# Editing a nanobody against a DUF2314 protein

The target was a DUF2314 domain-containing protein from Planctomycetia, possibly a single domain of it. Its site combined an acidic loop, a helix bearing glutamates and a largely hydrophobic patch.

Target sequence: MKQLLGVALVIALVGCGKKPVEDKVSYVADDDPGMKAAIEKARTTVSQFTAVLKAPKPTQKGLSVKMAFADGKNTEHMWLSNVTLDGTTFHGIVNNDPEHVKTVKIGDKASIEVKKISDWMYIENKKLVGGYTLRALRDAMPPAERAEMDKSLPFTVD

Starting nanobody: QVQLQESGGGLVQAGGSLRLSCAVSGIAVRYAQIYWYRQAPGKQRELVAIIRTSGRTEYADSAKGRFTISRDNTKNTVYLQMDNLKPEDTAVYYCNAGFEKFSYWGQGTQVTVSS

Predicted starting complex, target first:
Amino acid sequence: MKQLLGVALVIALVGCGKKPVEDKVSYVADDDPGMKAAIEKARTTVSQFTAVLKAPKPTQKGLSVKMAFADGKNTEHMWLSNVTLDGTTFHGIVNNDPEHVKTVKIGDKASIEVKKISDWMYIENKKLVGGYTLRALRDAMPPAERAEMDKSLPFTVD
Amino acid sequence: QVQLQESGGGLVQAGGSLRLSCAVSGIAVRYAQIYWYRQAPGKQRELVAIIRTSGRTEYADSAKGRFTISRDNTKNTVYLQMDNLKPEDTAVYYCNAGFEKFSYWGQGTQVTVSS
Repeated sequence: MKQLLGVALVIALVGCGKKPVEDKVSYVADDDPGMKAAIEKARTTVSQFTAVLKAPKPTQKGLSVKMAFADGKNTEHMWLSNVTLDGTTFHGIVNNDPEHVKTVKIGDKASIEVKKISDWMYIENKKLVGGYTLRALRDAMPPAERAEMDKSLPFTVD
Repeated sequence: QVQLQESGGGLVQAGGSLRLSCAVSGIAVRYAQIYWYRQAPGKQRELVAIIRTSGRTEYADSAKGRFTISRDNTKNTVYLQMDNLKPEDTAVYYCNAGFEKFSYWGQGTQVTVSS
């Protein structure tokens, strides 16, 4: 299954008539309408992120973009840190471990056109700004799990 | 905050078994990739096993066929069943959780395998 890995259910105990899905979950697949809407929202609002990148304030931290990686069979979306913008291209360092894709690892340099990002985020005064794919993952969680996660994050989500 | 607490370590004779537990609080464990690492004295920390959010598992060559990682979402706990233990399995075992761009470590539990 896919990135915003965030989702799976159990081992397929009864596989008859269904594709074998590694069970998981509550995370959300790329083709989910909520996730698609989140990616589109990130793309249409990315100018907010680029403005911060050009003139960052001390209260703004964790500037990150998310991009897709593919290995011919799977597509996963990974966060980049240490983000810079050169023309219409972001550059950064892969900041999380892929679930399935073997062509990328944490620490790799990567680049993505601004219009092709999957998400952007930063933290301002302990509040999440952007992070629409994280918000979509949260929205798919049962309320009790979402509330527990929200208490554990280093920022608040409104 | 996300906290990981390992338990189940101890002293065991070669050929024996132990089951390690990694109790997770602060996030439902099904949303995280959970790793077991180990570190023997004077050696670098090495990956032992992974359980992905999908439930798919991966093992280091040294662990294949002897160790099994599993997850109980209702207890919010990940386990490492270690069978046919060997003296070279002696190490501190750590669990690690990856969620989005965030990573969290437990404190470790000692496993000692005597010959």

Numbering runs sequentially along each chain. Initially, the binder's CDR1 loop lay against the helix near target Glu145, CDR2 met the acidic loop at target Asp97 and Glu99, and CDR3 covered the hydrophobic patch.

All structures, gains and losses described here were computed rather than measured. Each candidate carried two binder edits and was compared with the incumbent, the best design so far.

## Alanine 28 to lysine, arginine 52 to tyrosine

The predicted effect was negative. Binder Lys28 gained a salt bridge to target Glu148, replacing alanine's contact with target Glu145. Binder Tyr52 still touched target Glu99 but lacked arginine's bonds to target Asp97 and Pro98, a loss that may have outweighed the new bridge.

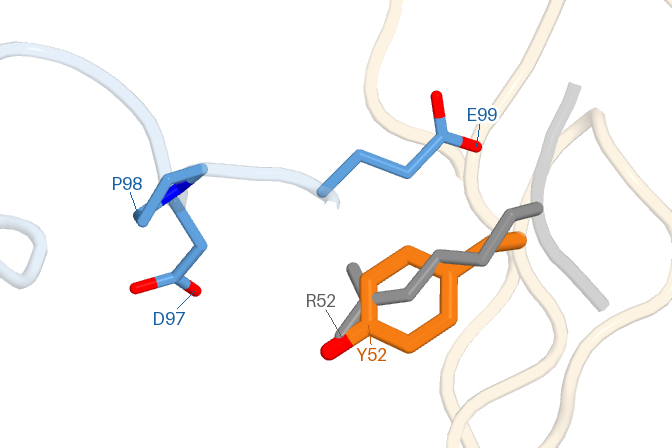
Arginine 52 (gray) to tyrosine (orange), with target Asp97, Pro98 and Glu99 in blue. Throughout, dashed lines are the polar contacts of just the one model drawn; the description keeps to bonds found in a majority of the models.

## Serine 54 to tyrosine, arginine 56 to isoleucine

This candidate had a negative predicted effect. Binder Tyr54 hydrogen-bonded to target Glu99 and His100, but Ile56 lost arginine's bonds to those same residues. A short nonpolar side chain probably suited this polar loop poorly.

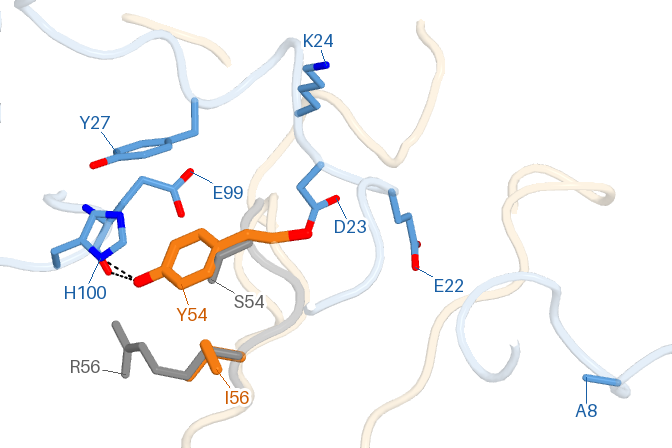
Serine 54 to tyrosine and arginine 56 to isoleucine, with target Lys24, Glu99 and His100.

## Alanine 28 to lysine, threonine 53 to serine

The predicted effect was strongly negative. In the incumbent, Ala28 touched target Glu145 and Thr53 hydrogen-bonded to target Glu99. The candidate could not be placed reliably, so its contacts offered no explanation.

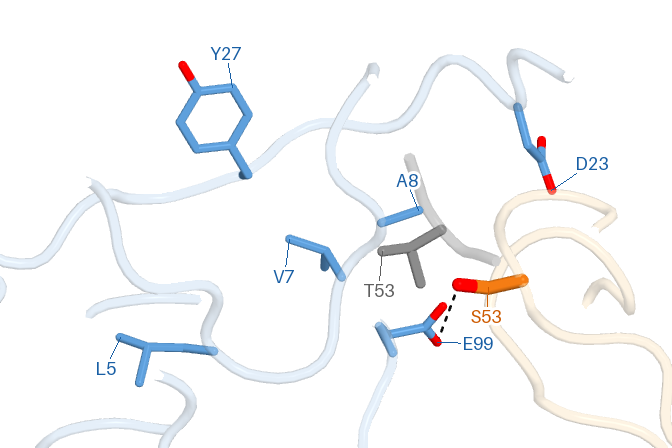
Threonine 53 to serine, with target Tyr27 and Glu99.

## Glycine 26 to aspartate, tyrosine 31 to histidine

These CDR1 edits were negative in predicted effect. Binder Asp26 kept backbone bonds to the helix but brought a like charge near target Glu148. Binder His31 still hydrogen-bonded to target Glu145 without packing against it. Repulsion or reduced packing could have been responsible.

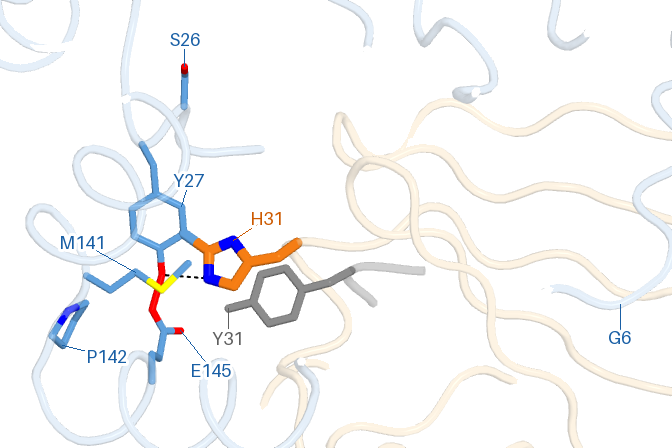
Tyrosine 31 to histidine, with target Met141 and Glu145.

## Arginine 56 to tyrosine, glutamate 100 to tryptophan

A strongly negative effect was predicted, and no dependable binding mode emerged. Binder Arg56 had bonded to target Glu99 and His100, while binder Glu100 had paired with target Lys66 and hydrogen-bonded to target Trp79. Neutral aromatic rings were presumably poor substitutes for these charged groups.

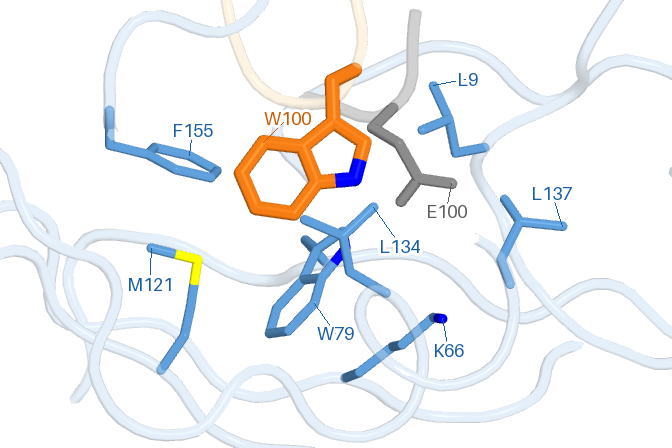
Glutamate 100 to tryptophan, with target Lys66, Trp79 and Leu134.

## Glutamate 58 to tryptophan, glutamate 100 to valine

Here too the predicted effect was strongly negative, with the binder's placement uncertain. Binder Glu58 had only grazed the target, whereas valine could not reproduce either polar bond of binder Glu100. That suggested a need for glutamate at 100, although neither replacement was tested alone.

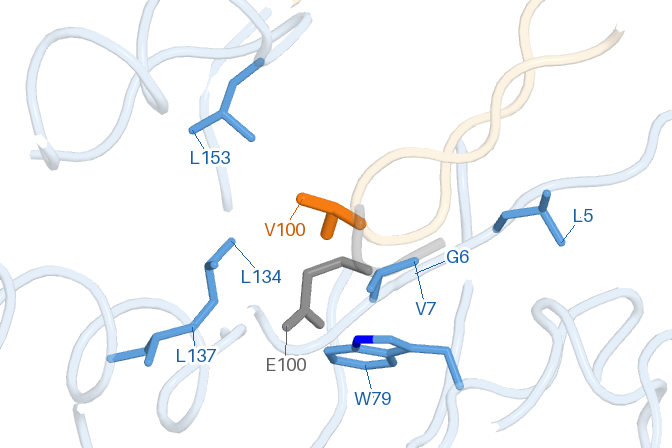
Glutamate 100 to valine, with target Trp79, Leu134 and Leu137.

## Threonine 53 to serine, glycine 98 to arginine

The predicted effect was positive, and this candidate replaced the starting design as incumbent. Binder Ser53 preserved threonine's hydrogen bonds to target Glu99. In CDR3, Arg98 bonded to the backbone of target Asn95, where glycine had made no lasting contact. The pose shifted, and binder Arg30 gained a salt bridge to target Asp23. The added reach at 98 plausibly helped, though it was not isolated.

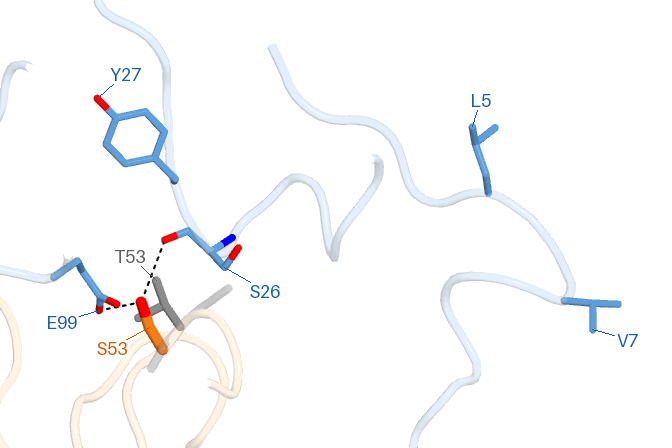
Threonine 53 to serine, with target Ser26, Tyr27 and Glu99.

## Serine 53 to threonine, serine 54 to aspartate

This pair had a strongly negative predicted effect. Restored binder Thr53 kept the hydrogen bonds to target Glu99, but binder Asp54 put a carboxylate beside that glutamate, which serine had only brushed. Repulsion was the likely cause, and several CDR1 contacts also disappeared.

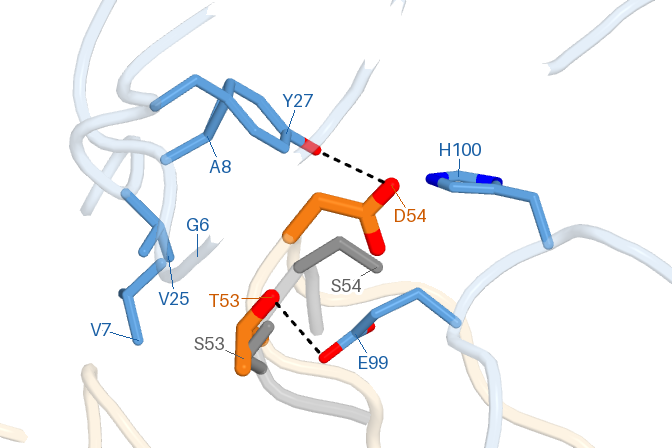
Serine 53 to threonine and serine 54 to aspartate, with target Glu99 and His100.

## Arginine 52 to glutamine, arginine 56 to isoleucine

The prediction was strongly negative, with no reliable pose. Binder Arg52 had formed a salt bridge with target Asp97, and binder Arg56 had bonded to target Glu99 and His100. Removing both positive charges probably reduced complementarity with the acidic loop.

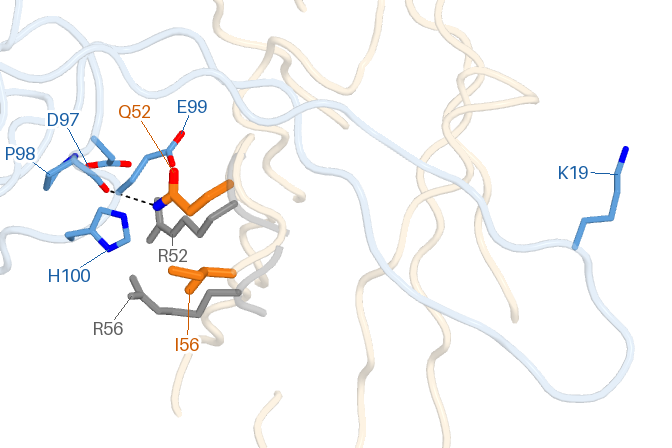
Arginine 52 to glutamine and arginine 56 to isoleucine, with target Asp97, Glu99 and His100.

## Arginine 98 to tyrosine, lysine 101 to phenylalanine

For these CDR3 edits, the predicted effect was strongly negative. Binder Arg98 had bonded to target Asn95, while binder Lys101 had rested on target Trp79 and Met121 and bonded to target Gly62 and Ser64. Two rigid rings may have fitted poorly, but the complex was too uncertain to show this.

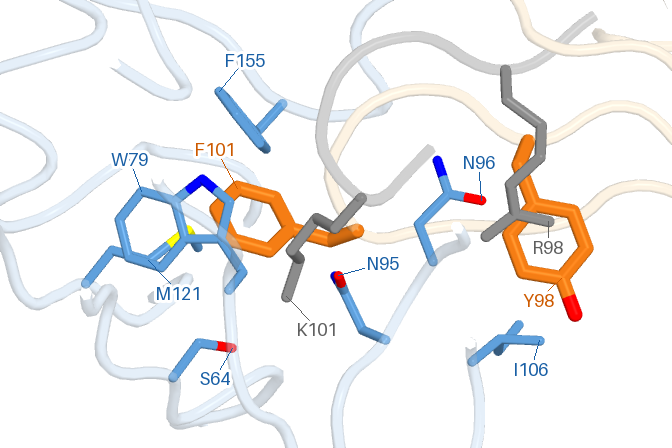
Arginine 98 to tyrosine and lysine 101 to phenylalanine, with target Trp79, Asn95 and Met121.

## Glycine 26 to asparagine, tyrosine 31 to phenylalanine

The predicted effect was large and negative. Binder Asn26 lost glycine's backbone bond to target Ser152. Without a hydroxyl, binder Phe31 could not hydrogen-bond to target Glu145, and it also left target Val25 and Met141 as the pose moved. Either edit could have unsettled CDR1.

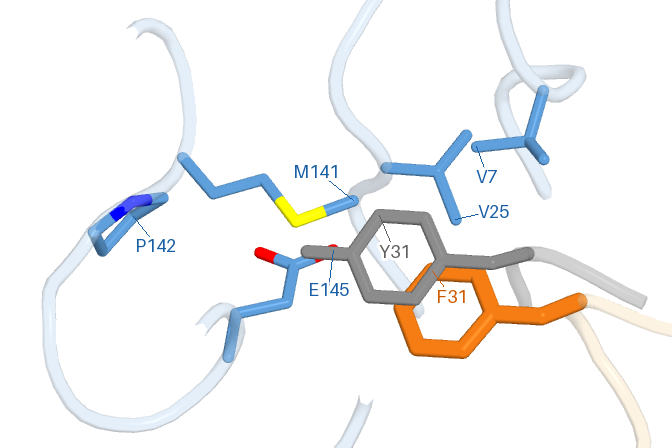
Tyrosine 31 to phenylalanine, with target Val25, Met141 and Glu145.

## Glutamine 33 to aspartate, lysine 101 to leucine

A positive effect was predicted, and both edits were carried forward. Binder Leu101 gave up lysine's hydrogen bonds, stayed against target Trp79 and Met121, and gained a backbone bond to target Asn95. Leucine plausibly suited those nonpolar side chains without the cost of burying a charge. Binder Asp33 lost glutamine's contacts and scarcely reached target Asp97, while binder Ser53 released target Glu99 in the shifted pose.

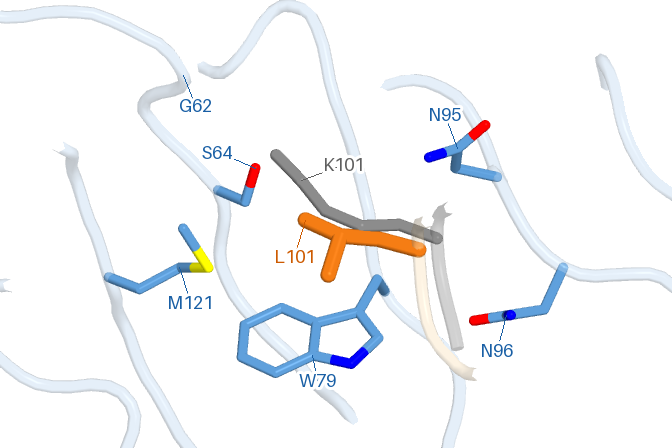
Lysine 101 to leucine, with target Trp79, Asn95 and Met121.

## Isoleucine 34 to valine, arginine 52 to tyrosine

The predicted effect was positive, making this candidate the incumbent. Binder position 34 made no lasting target contact before or after. Binder Tyr52 hydrogen-bonded to target Lys102, where arginine had presented a like charge. The salt bridge to target Asp97 passed to binder Arg98, which also engaged target Asn96. This handover may explain the contrast with the first candidate, which carried Tyr52 with only glycine at 98.

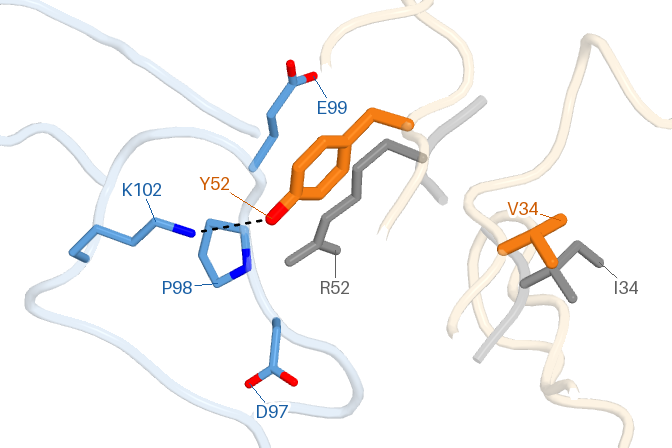
Isoleucine 34 to valine and arginine 52 to tyrosine, with target Asp97, Glu99 and Lys102.

## Tyrosine 52 to glycine, serine 54 to threonine

Together these gave a strongly negative predicted effect. Binder Gly52 made a backbone bond to target Glu99 but lost the ring's packing and its bond to target Lys102. Binder Thr54 lost serine's bond to target Glu99. The altered pose also brought binder Asp33 near that glutamate, possibly adding repulsion.

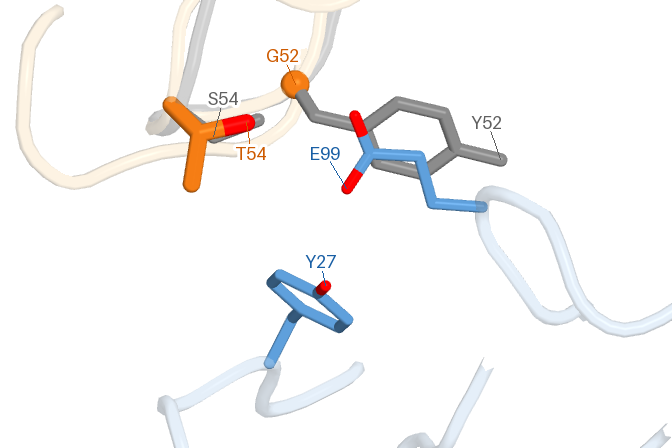
Tyrosine 52 to glycine and serine 54 to threonine near target Tyr27 and Glu99, with the old binder overlaid on the new pose.

## Tyrosine 52 to glutamine, arginine 56 to serine

The predicted effect was strongly negative, and the binding mode was unresolved. Binder Tyr52 and Arg56 had both lain against target Glu99, the arginine forming a salt bridge. Smaller, neutral replacements probably could not hold the loop in the same way.

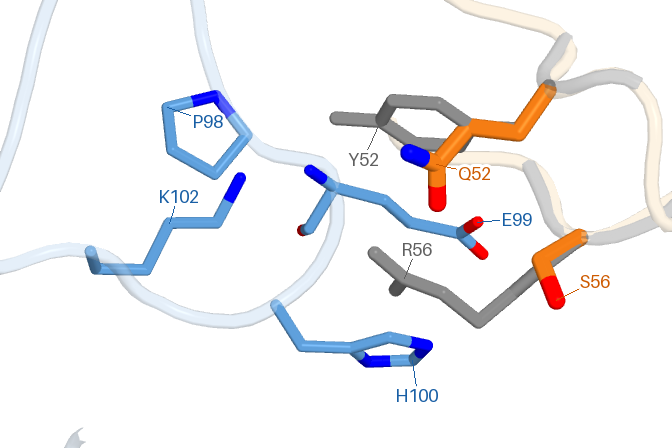
Tyrosine 52 to glutamine and arginine 56 to serine, overlaid on the earlier pose near target Glu99 and Lys102.

## Tyrosine 31 to glutamate, tyrosine 35 to glutamate

This candidate's predicted effect was strongly negative, without a trustworthy pose. Binder Tyr31 had contacted target Met141 and Glu145, and binder Tyr35 had lightly touched target Asp97. Both new carboxylates would likely have faced acidic residues.

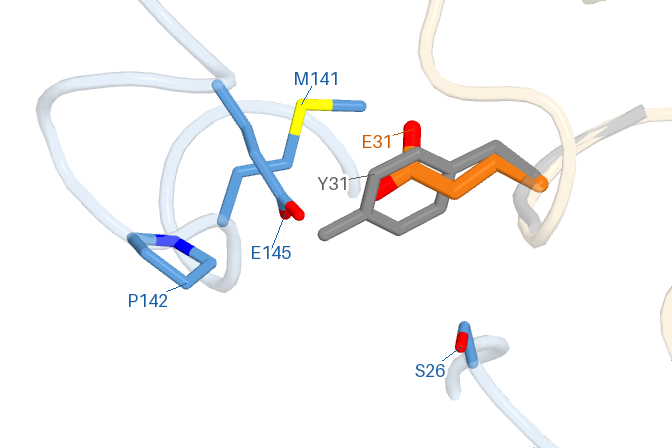
Tyrosine 31 to glutamate, overlaid on the earlier pose near target Met141 and Glu145.

## Tyrosine 52 to proline, phenylalanine 102 to tyrosine

A large negative effect was predicted, and placement was again uncertain. Proline could not reproduce binder Tyr52's bond to target Lys102 and may have distorted CDR2. Binder Phe102 had nestled against target Leu153, Pro154 and Phe155, a nonpolar surface that might disfavor an added hydroxyl.

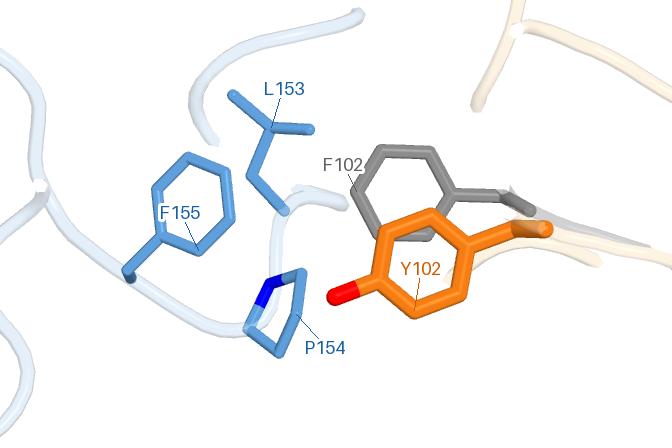
Phenylalanine 102 to tyrosine, overlaid on the earlier pose near target Leu153, Pro154 and Phe155.

## The combined edits

The best design carried Asp33, Val34, Tyr52, Ser53, Arg98 and Leu101. Relative to the start, the predicted effect was strongly positive, and the interface was modelled with confidence.

Final nanobody: QVQLQESGGGLVQAGGSLRLSCAVSGIAVRYADVYWYRQAPGKQRELVAIIYSSGRTEYADSAKGRFTISRDNTKNTVYLQMDNLKPEDTAVYYCNARFELFSYWGQGTQVTVSS

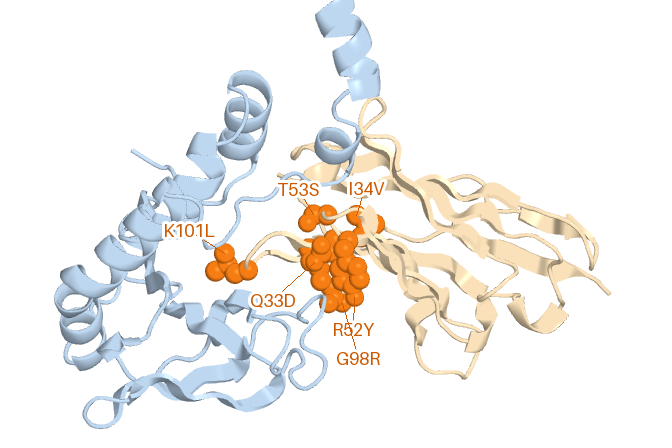
The final complex, with the target pale blue, the binder pale orange and changed side chains as orange spheres.

## What the predictions favored

At the acidic loop, the predictions favored binder arginines at 56 and 98, paired with target Glu99 and Asp97 respectively, and a small hydrogen-bonding serine at 54. Nearby target Lys102 was met by binder Glu58 and Tyr52, the tyrosine being favored only in a design containing Arg98.

At the hydrophobic patch, the preferred binder offered nonpolar Phe99, Leu101 and Phe102, with Glu100 bonding to target Lys66 and Trp79. Along the helix, it kept small Gly26 and Ala28, while its Arg30 and Tyr31 engaged target Glu145.

Because edits came in pairs, single-position preferences remained inferences. The predictions disfavored candidates that put acids at binder positions 26, 31 or 54, removed Arg56 or Glu100, replaced Tyr31, or placed glycine, glutamine or proline at 52.